Student: The target is small ribosomal subunit protein uS10 from Wolbachia pipientis subsp. Culex pipiens.

Target sequence: MKQDIYIRIKAFDCSLLEKCIREFIDQLKQFNADLSGPIALPRKDSKFTVNRSPHVDKKSREQFEMRISKRLIIVHNPTSTMMKMLADLSFSAGVEVDLKVKEVNI

Starting nanobody: QWQLVESGGGLVQAGGSLRLSCTASGFTVSSYVMGWYRQTAGNEREWVAFIPSRGIIVYADSVKGRFTISRDNAKNTVYLQMNSLKPEDTAVYYCAAQRGFFQSTKHWGQGTPVTVSS

Co-folded model of the target and the binder:
Amino acid sequence: MKQDIYIRIKAFDCSLLEKCIREFIDQLKQFNADLSGPIALPRKDSKFTVNRSPHVDKKSREQFEMRISKRLIIVHNPTSTMMKMLADLSFSAGVEVDLKVKEVNI
Amino acid sequence: QWQLVESGGGLVQAGGSLRLSCTASGFTVSSYVMGWYRQTAGNEREWVAFIPSRGIIVYADSVKGRFTISRDNAKNTVYLQMNSLKPEDTAVYYCAAQRGFFQSTKHWGQGTPVTVSS
């Protein structure tokens, strides 16, 4: 049974995200992984309002926009060794990772 | 200062065994992913084995079943027991410390040469 690992990587800091992905891909290649990506995923924008004063004043309100950059890397048919290493995957602060196993239908 | 000192390399005939040692100072080996790499002339260093702070020990396919990585926390030392050595195992062996399997920043030892004669 063939399996692919979908690795979603997210960060607010796009420069940090790109650096982490470049390093991760380089390390995956050193382990002879068969990979696809990085694929840019739709960015999630979140808006919130913060009052700067304890008294309510429309002119003192500030609106912040948080943008989450996302990338997808797919590791195709990983070896059992690669699966073990990916289970321990983490990145620096400010970068989050999510892994999902997907079976490849023939 | 972080230091990693490898020892135990040498000349051995095919089918023989060696045990490499990597003693750390300035940090605790149990807090890091410790690993062994090897390098032949004209090639990039290739990974051989890793022992993480937690989790599963991993080996390169070329050494699986022949090499064993271990850690002695009291001596702050990592070992590589190499059995059933082949001429293709000839390389300079390096110990490394890193925060995770896929981290590019590594702290290296100076290396210990291993020669396996036929």

All structures and changes in binding here are computed, and none is confirmed by measurement.

Numbering each chain sequentially, what do the binder substitutions V58I, Q103S and S104R do in the first trial?

Tutor: Computed binding goes down. Position 58 in CDR2 gains a carbon, while CDR3 gets a shorter side chain at 103 and a positive charge at 104. Neither the start nor this variant is placed reliably on the target, so contacts cannot explain the result. The start remains the incumbent, the best design so far.

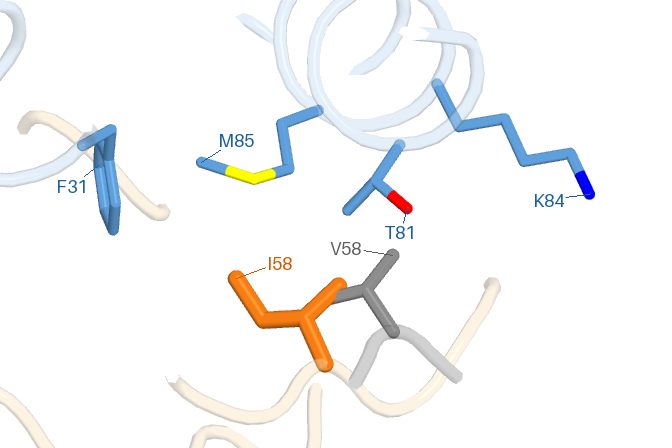
V58I is shown with target Phe31, Thr81, Lys84 and Met85, with the old side chain gray, the new one orange and target residues blue. In every panel, a dashed line is a polar contact in that particular model; some don't hold up in repeat predictions, and the text doesn't count them.

Student: What about F101H with S104T?

Tutor: That pair gives a predicted loss. In CDR3, a hydrophobic ring becomes a smaller, more polar one, and serine gains a methyl group. The binding geometry is uncertain, and either substitution could be responsible.

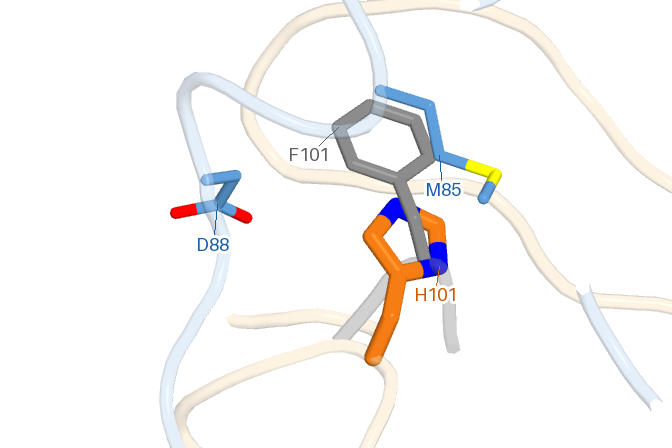
F101H is shown with target Met85 and Asp88.

Student: How does V58W fare alone?

Tutor: It lowers computed binding. A compact CDR2 valine becomes a bulky double ring. The position may have limited room, but without a dependable pose that is only an inference.

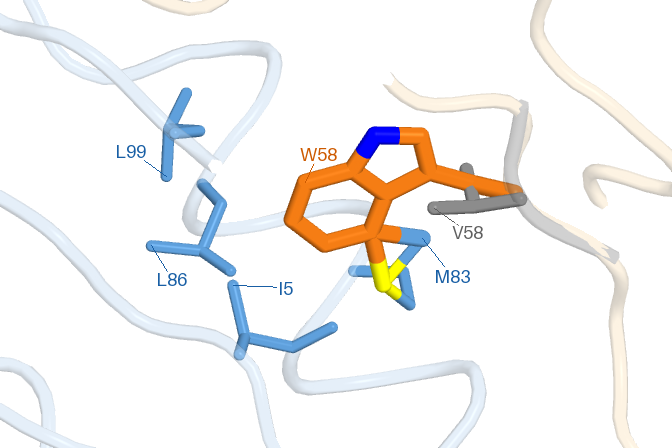
V58W appears with target Ile5, Met83, Leu86 and Leu99, with the old binder laid onto the new pose.

Student: And Y59G together with S104T?

Tutor: Computed binding falls. Glycine removes an aromatic side chain from CDR2 and may loosen its backbone, but the threonine in CDR3 could also matter. There are no trustworthy contacts to decide between them.

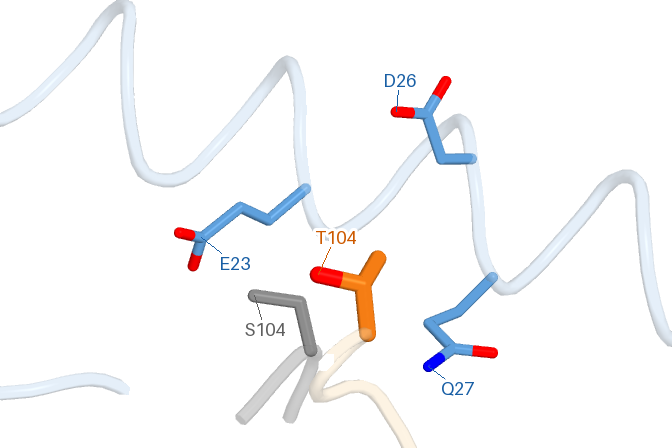
S104T is shown with target Glu23, Asp26 and Gln27.

Student: What comes of F50L, Y59K and F102Y?

Tutor: A predicted loss. CDR2 gives up two aromatic rings and takes on a charge, while the ring at 102 in CDR3 acquires a hydroxyl. How they meet the target is unresolved.

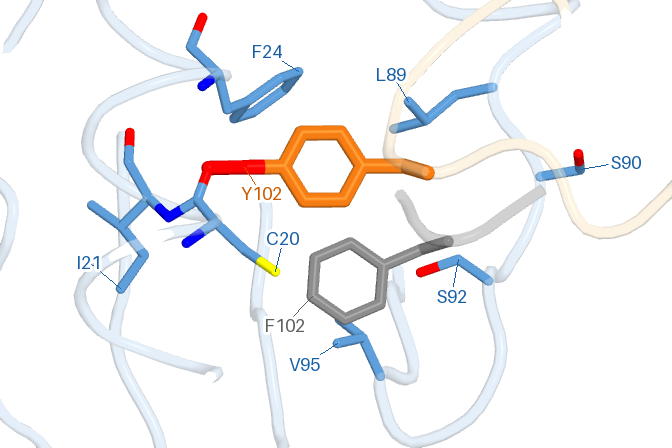
F102Y appears with target residues including Phe24, Leu89 and Ser90, with the old binder overlaid on the new pose.

Student: What does K106T do?

Tutor: Computed binding goes down. As the only substitution, it suggests that the length or positive charge of Lys106 in CDR3 is useful, though the pose is too uncertain to name a partner.

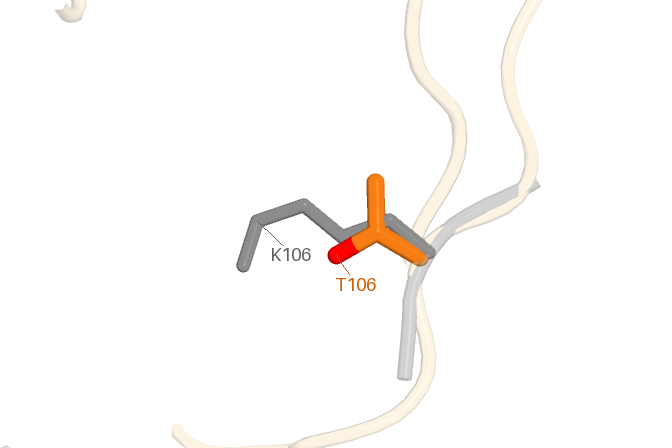
K106T appears with the old binder laid onto the new pose and no target residue near enough to draw.

Student: Suppose the substitutions are F102E and K106F?

Tutor: The result is a predicted loss. CDR3 trades a ring for an acid and a lysine for a ring, becoming more negative overall. I cannot tie that to particular contacts.

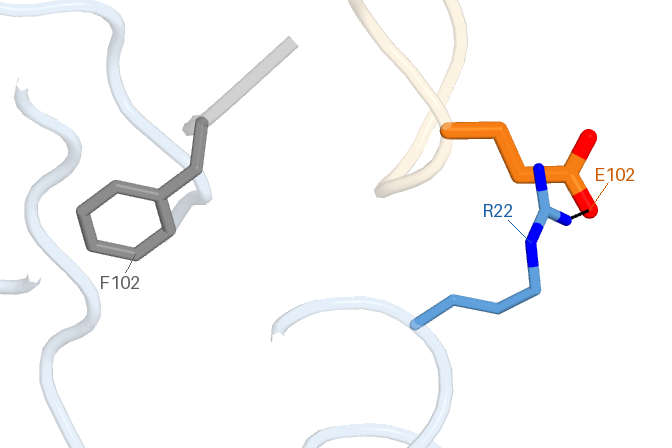
F102E appears with target Arg22, with the old binder overlaid on the new pose.

Student: How about F101I, F102I and S104D?

Tutor: Together they reduce computed binding. Isoleucine keeps both CDR3 positions hydrophobic but lacks phenylalanine's broad, flat face, and aspartate adds a charge. With no settled pose, the effects of shape and charge cannot be separated.

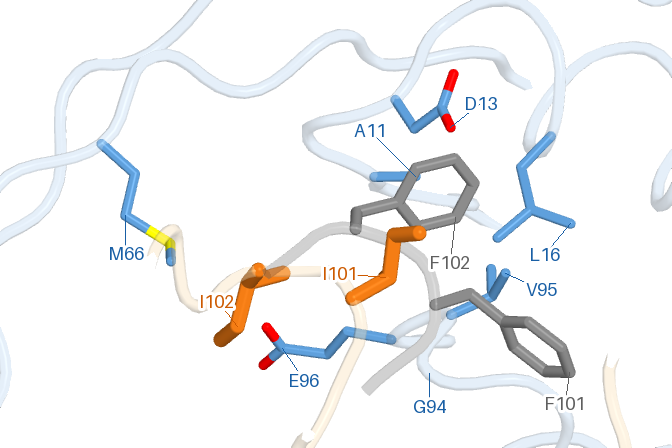
F102I and F101I appear with target residues including Leu16, Met66 and Val95, with the old binder laid onto the new pose.

Student: What happens with just F50I?

Tutor: It brings a predicted loss. Both side chains are hydrophobic, so this CDR2 position may prefer the ring's size or shape. No reliable contacts are available to check that.

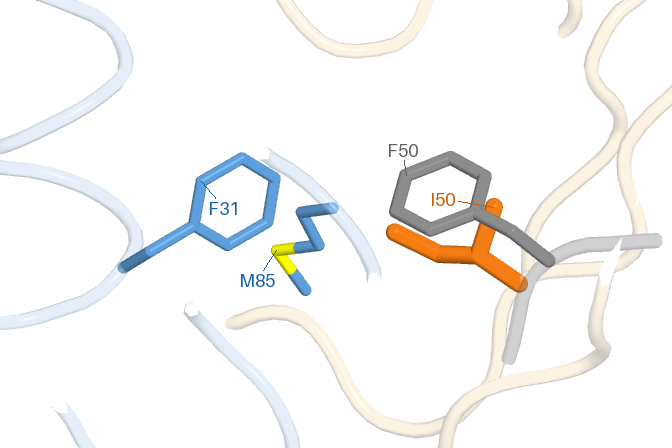
F50I is shown with target Phe31 and Met85.

Student: And the combination of F50G, F102L and K106A?

Tutor: Computed binding drops. All three side chains shrink, which could leave CDR2 and CDR3 less surface to bury, but the binder's placement remains doubtful.

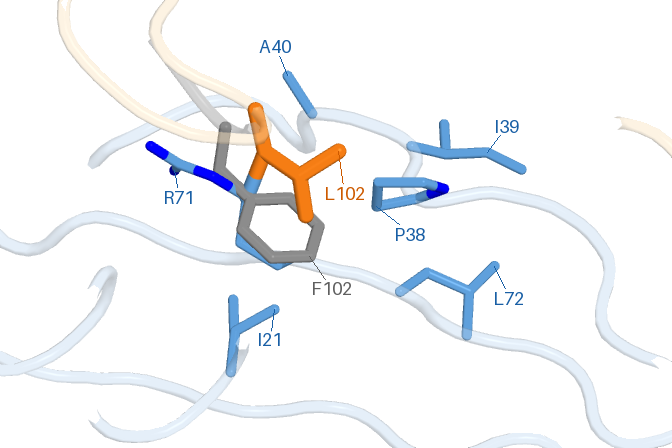
F102L appears with target residues including Ile21, Pro38 and Leu72, with the old binder overlaid on the new pose.

Student: What follows from I56D, V58W and F102L?

Tutor: A predicted loss follows. V58W lowers computed binding alone and may contribute here, as may the new acid in CDR2 or the missing ring in CDR3. The structures are too uncertain to say.

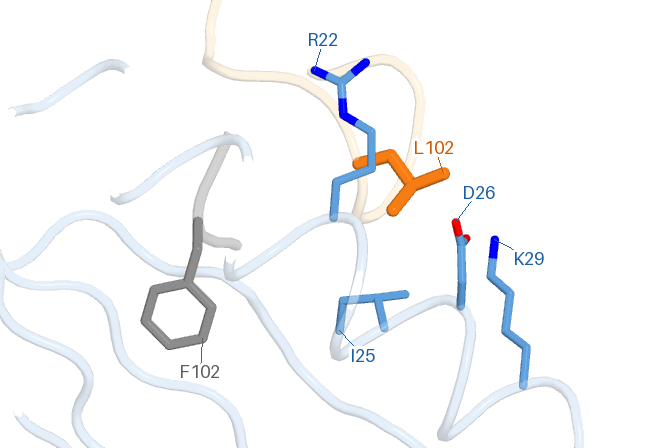
F102L appears with target Arg22, Ile25, Asp26 and Lys29, with the old binder laid onto the new pose.

Student: How does F101E compare with the incumbent?

Tutor: Its computed binding is lower, so the start is still the incumbent. Burying a carboxylate in place of a hydrophobic ring would be costly, although no dependable pose shows that happening.

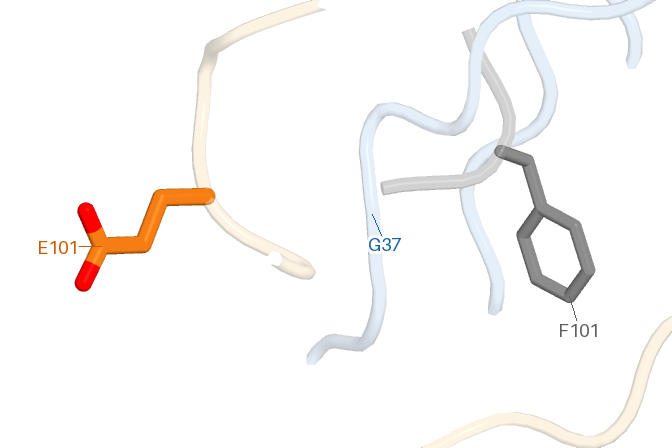
F101E appears with target Gly37, with the old binder overlaid on the new pose.

Student: What about P52S with F101I?

Tutor: Computed binding goes up, and both substitutions enter the new incumbent. Unlike the start, this variant has a well-defined pose. Ser52 in CDR2 hydrogen-bonds to target Asp88, and Ile101 in CDR3 rests against target Phe31, Met85 and Asp88, all helical residues.

Proline cannot donate a hydrogen bond, so serine plausibly suits a spot beside an aspartate better. Neither substitution is tried alone, however, so the predicted gain belongs to the pair.

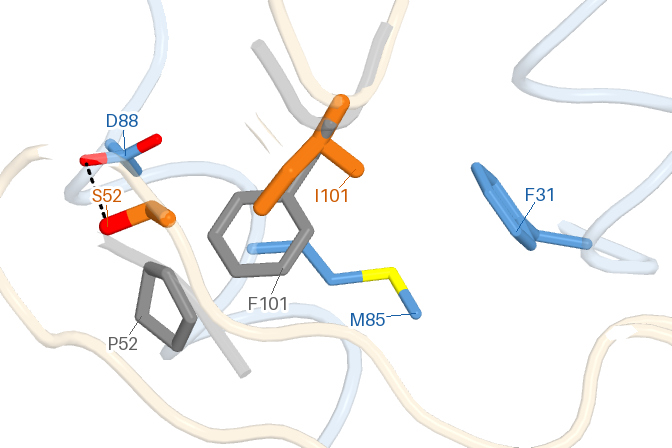
F101I and P52S are shown with target Phe31, Met85 and Asp88.

Student: What does Q103H do to this incumbent?

Tutor: It gives a predicted loss and is not kept. Gln103 in CDR3 only grazes target Glu23, Gln27 and Ser90. His103 makes a backbone hydrogen bond to target Gln27, lies against the target's loop residues Phe91 and Ser92, and hydrogen-bonds to the backbone of Ser92.

Elsewhere, binder Ile56 gains contact with target Lys84, but binder Ser104 loses its backbone hydrogen bond to target Glu23. Perhaps the hold on Glu23 matters more than the additions. Extra contacts at the substituted position need not improve the whole interface.

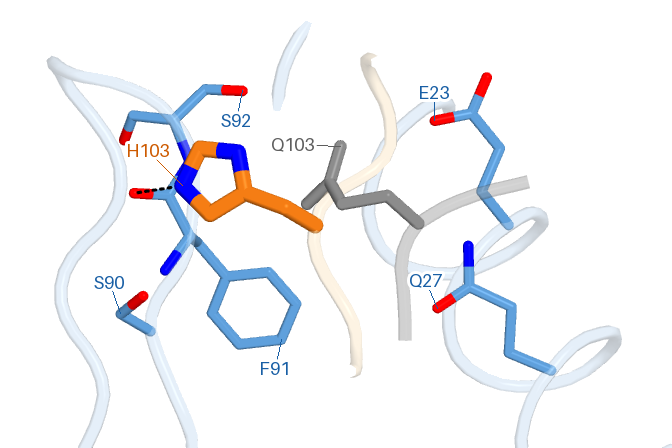
Q103H is shown with target Glu23, Gln27, Ser90, Phe91 and Ser92.

Student: And Q103R?

Tutor: Computed binding rises sharply, and Arg103 joins the incumbent. Where glutamine merely brushes the target, arginine forms a salt bridge with target Glu23. Its long, positively charged side chain suits an acid projecting from a helix.

This large predicted gain comes from a single substitution. Charge pairing is the likely reason, and it fits all three residues at this position, since glutamine is neutral and histidine usually is too.

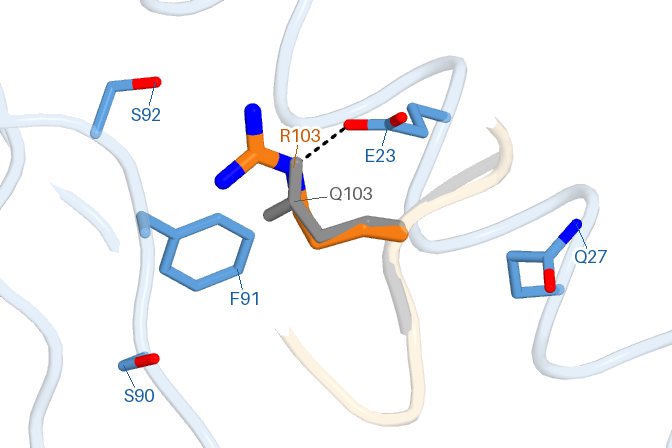
Q103R is shown with target Glu23, Gln27, Ser90, Phe91 and Ser92.

Student: What comes of I56T, I101F and T105E?

Tutor: A predicted gain, and all three are kept. In CDR2, Ile56 lies against target Ala87 and Asp88. Thr56 instead touches target Lys84 and Asp88 and hydrogen-bonds to the latter, a natural partner for a hydroxyl.

In CDR3, the restored Phe101 keeps contact with target Met85 and Asp88 but lacks isoleucine's contact with Phe31. Position 105 hardly reaches target Glu23 as either threonine or glutamate, so its contacts explain little. Meanwhile, binder Lys106 gains a hydrogen bond to target Gln27, and framework Trp47 loses contact with target Met85. The new hydrogen bonds may outweigh the lost packing, but no single substitution can take the credit.

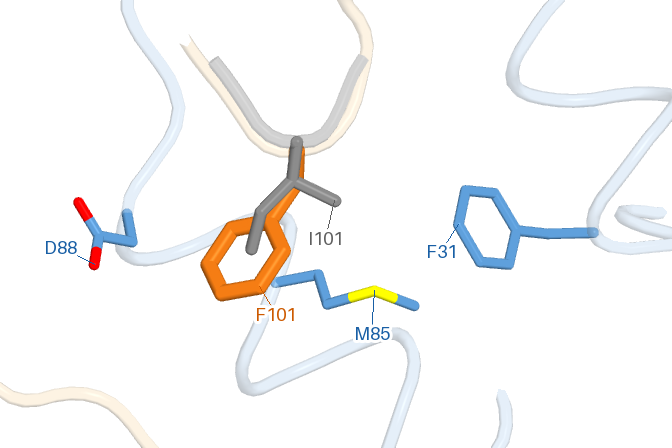
I101F is shown with target Phe31, Met85 and Asp88.

Student: Which design ranks highest overall?

Tutor: The one that differs from the start by P52S, I56T, Q103R and T105E. It shows a large predicted gain over the start, and its interface is modelled with confidence.

Its sequence: QWQLVESGGGLVQAGGSLRLSCTASGFTVSSYVMGWYRQTAGNEREWVAFISSRGTIVYADSVKGRFTISRDNAKNTVYLQMNSLKPEDTAVYYCAAQRGFFRSEKHWGQGTPVTVSS

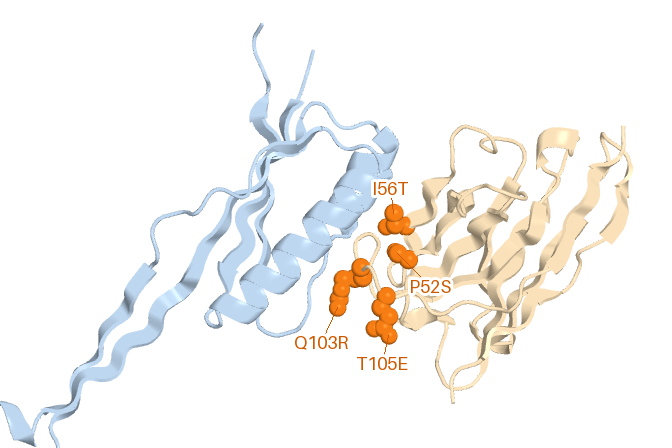
The whole final complex is shown with the target pale blue, the binder pale orange and side chains that differ from the start as orange spheres.

Student: So what does this target want from a binder?

Tutor: The predictions favor a hydrophobic center flanked by partners for two target acids. At the center, binder Phe102 nestles among target Phe24, Gln27, Leu28, Phe31, Met82, Met85, Leu86 and Leu89. Binder Trp47 and Phe50 add aromatic contact with target Phe31, while the compact Val58 and aromatic Phe101 cover target Met85.

For target Glu23, the clearest preference is a long, positive side chain at binder position 103, supported by hydrogen bonds from Ser104. For target Asp88, the favored design offers small hydroxyl residues at 52 and 56, each introduced alongside other substitutions, and a salt bridge from Arg54. Binder Lys106 and Lys64 add hydrogen bonds to target Gln27 and Thr81, respectively.

The predictions argue against F50I, V58W, F101E, Q103H and K106T, each of which lowers computed binding alone, although all but Q103H are judged against a start whose pose is uncertain. Every replacement of Phe102 also accompanies a predicted loss, always with other substitutions, so keeping that ring is a reasonable inference.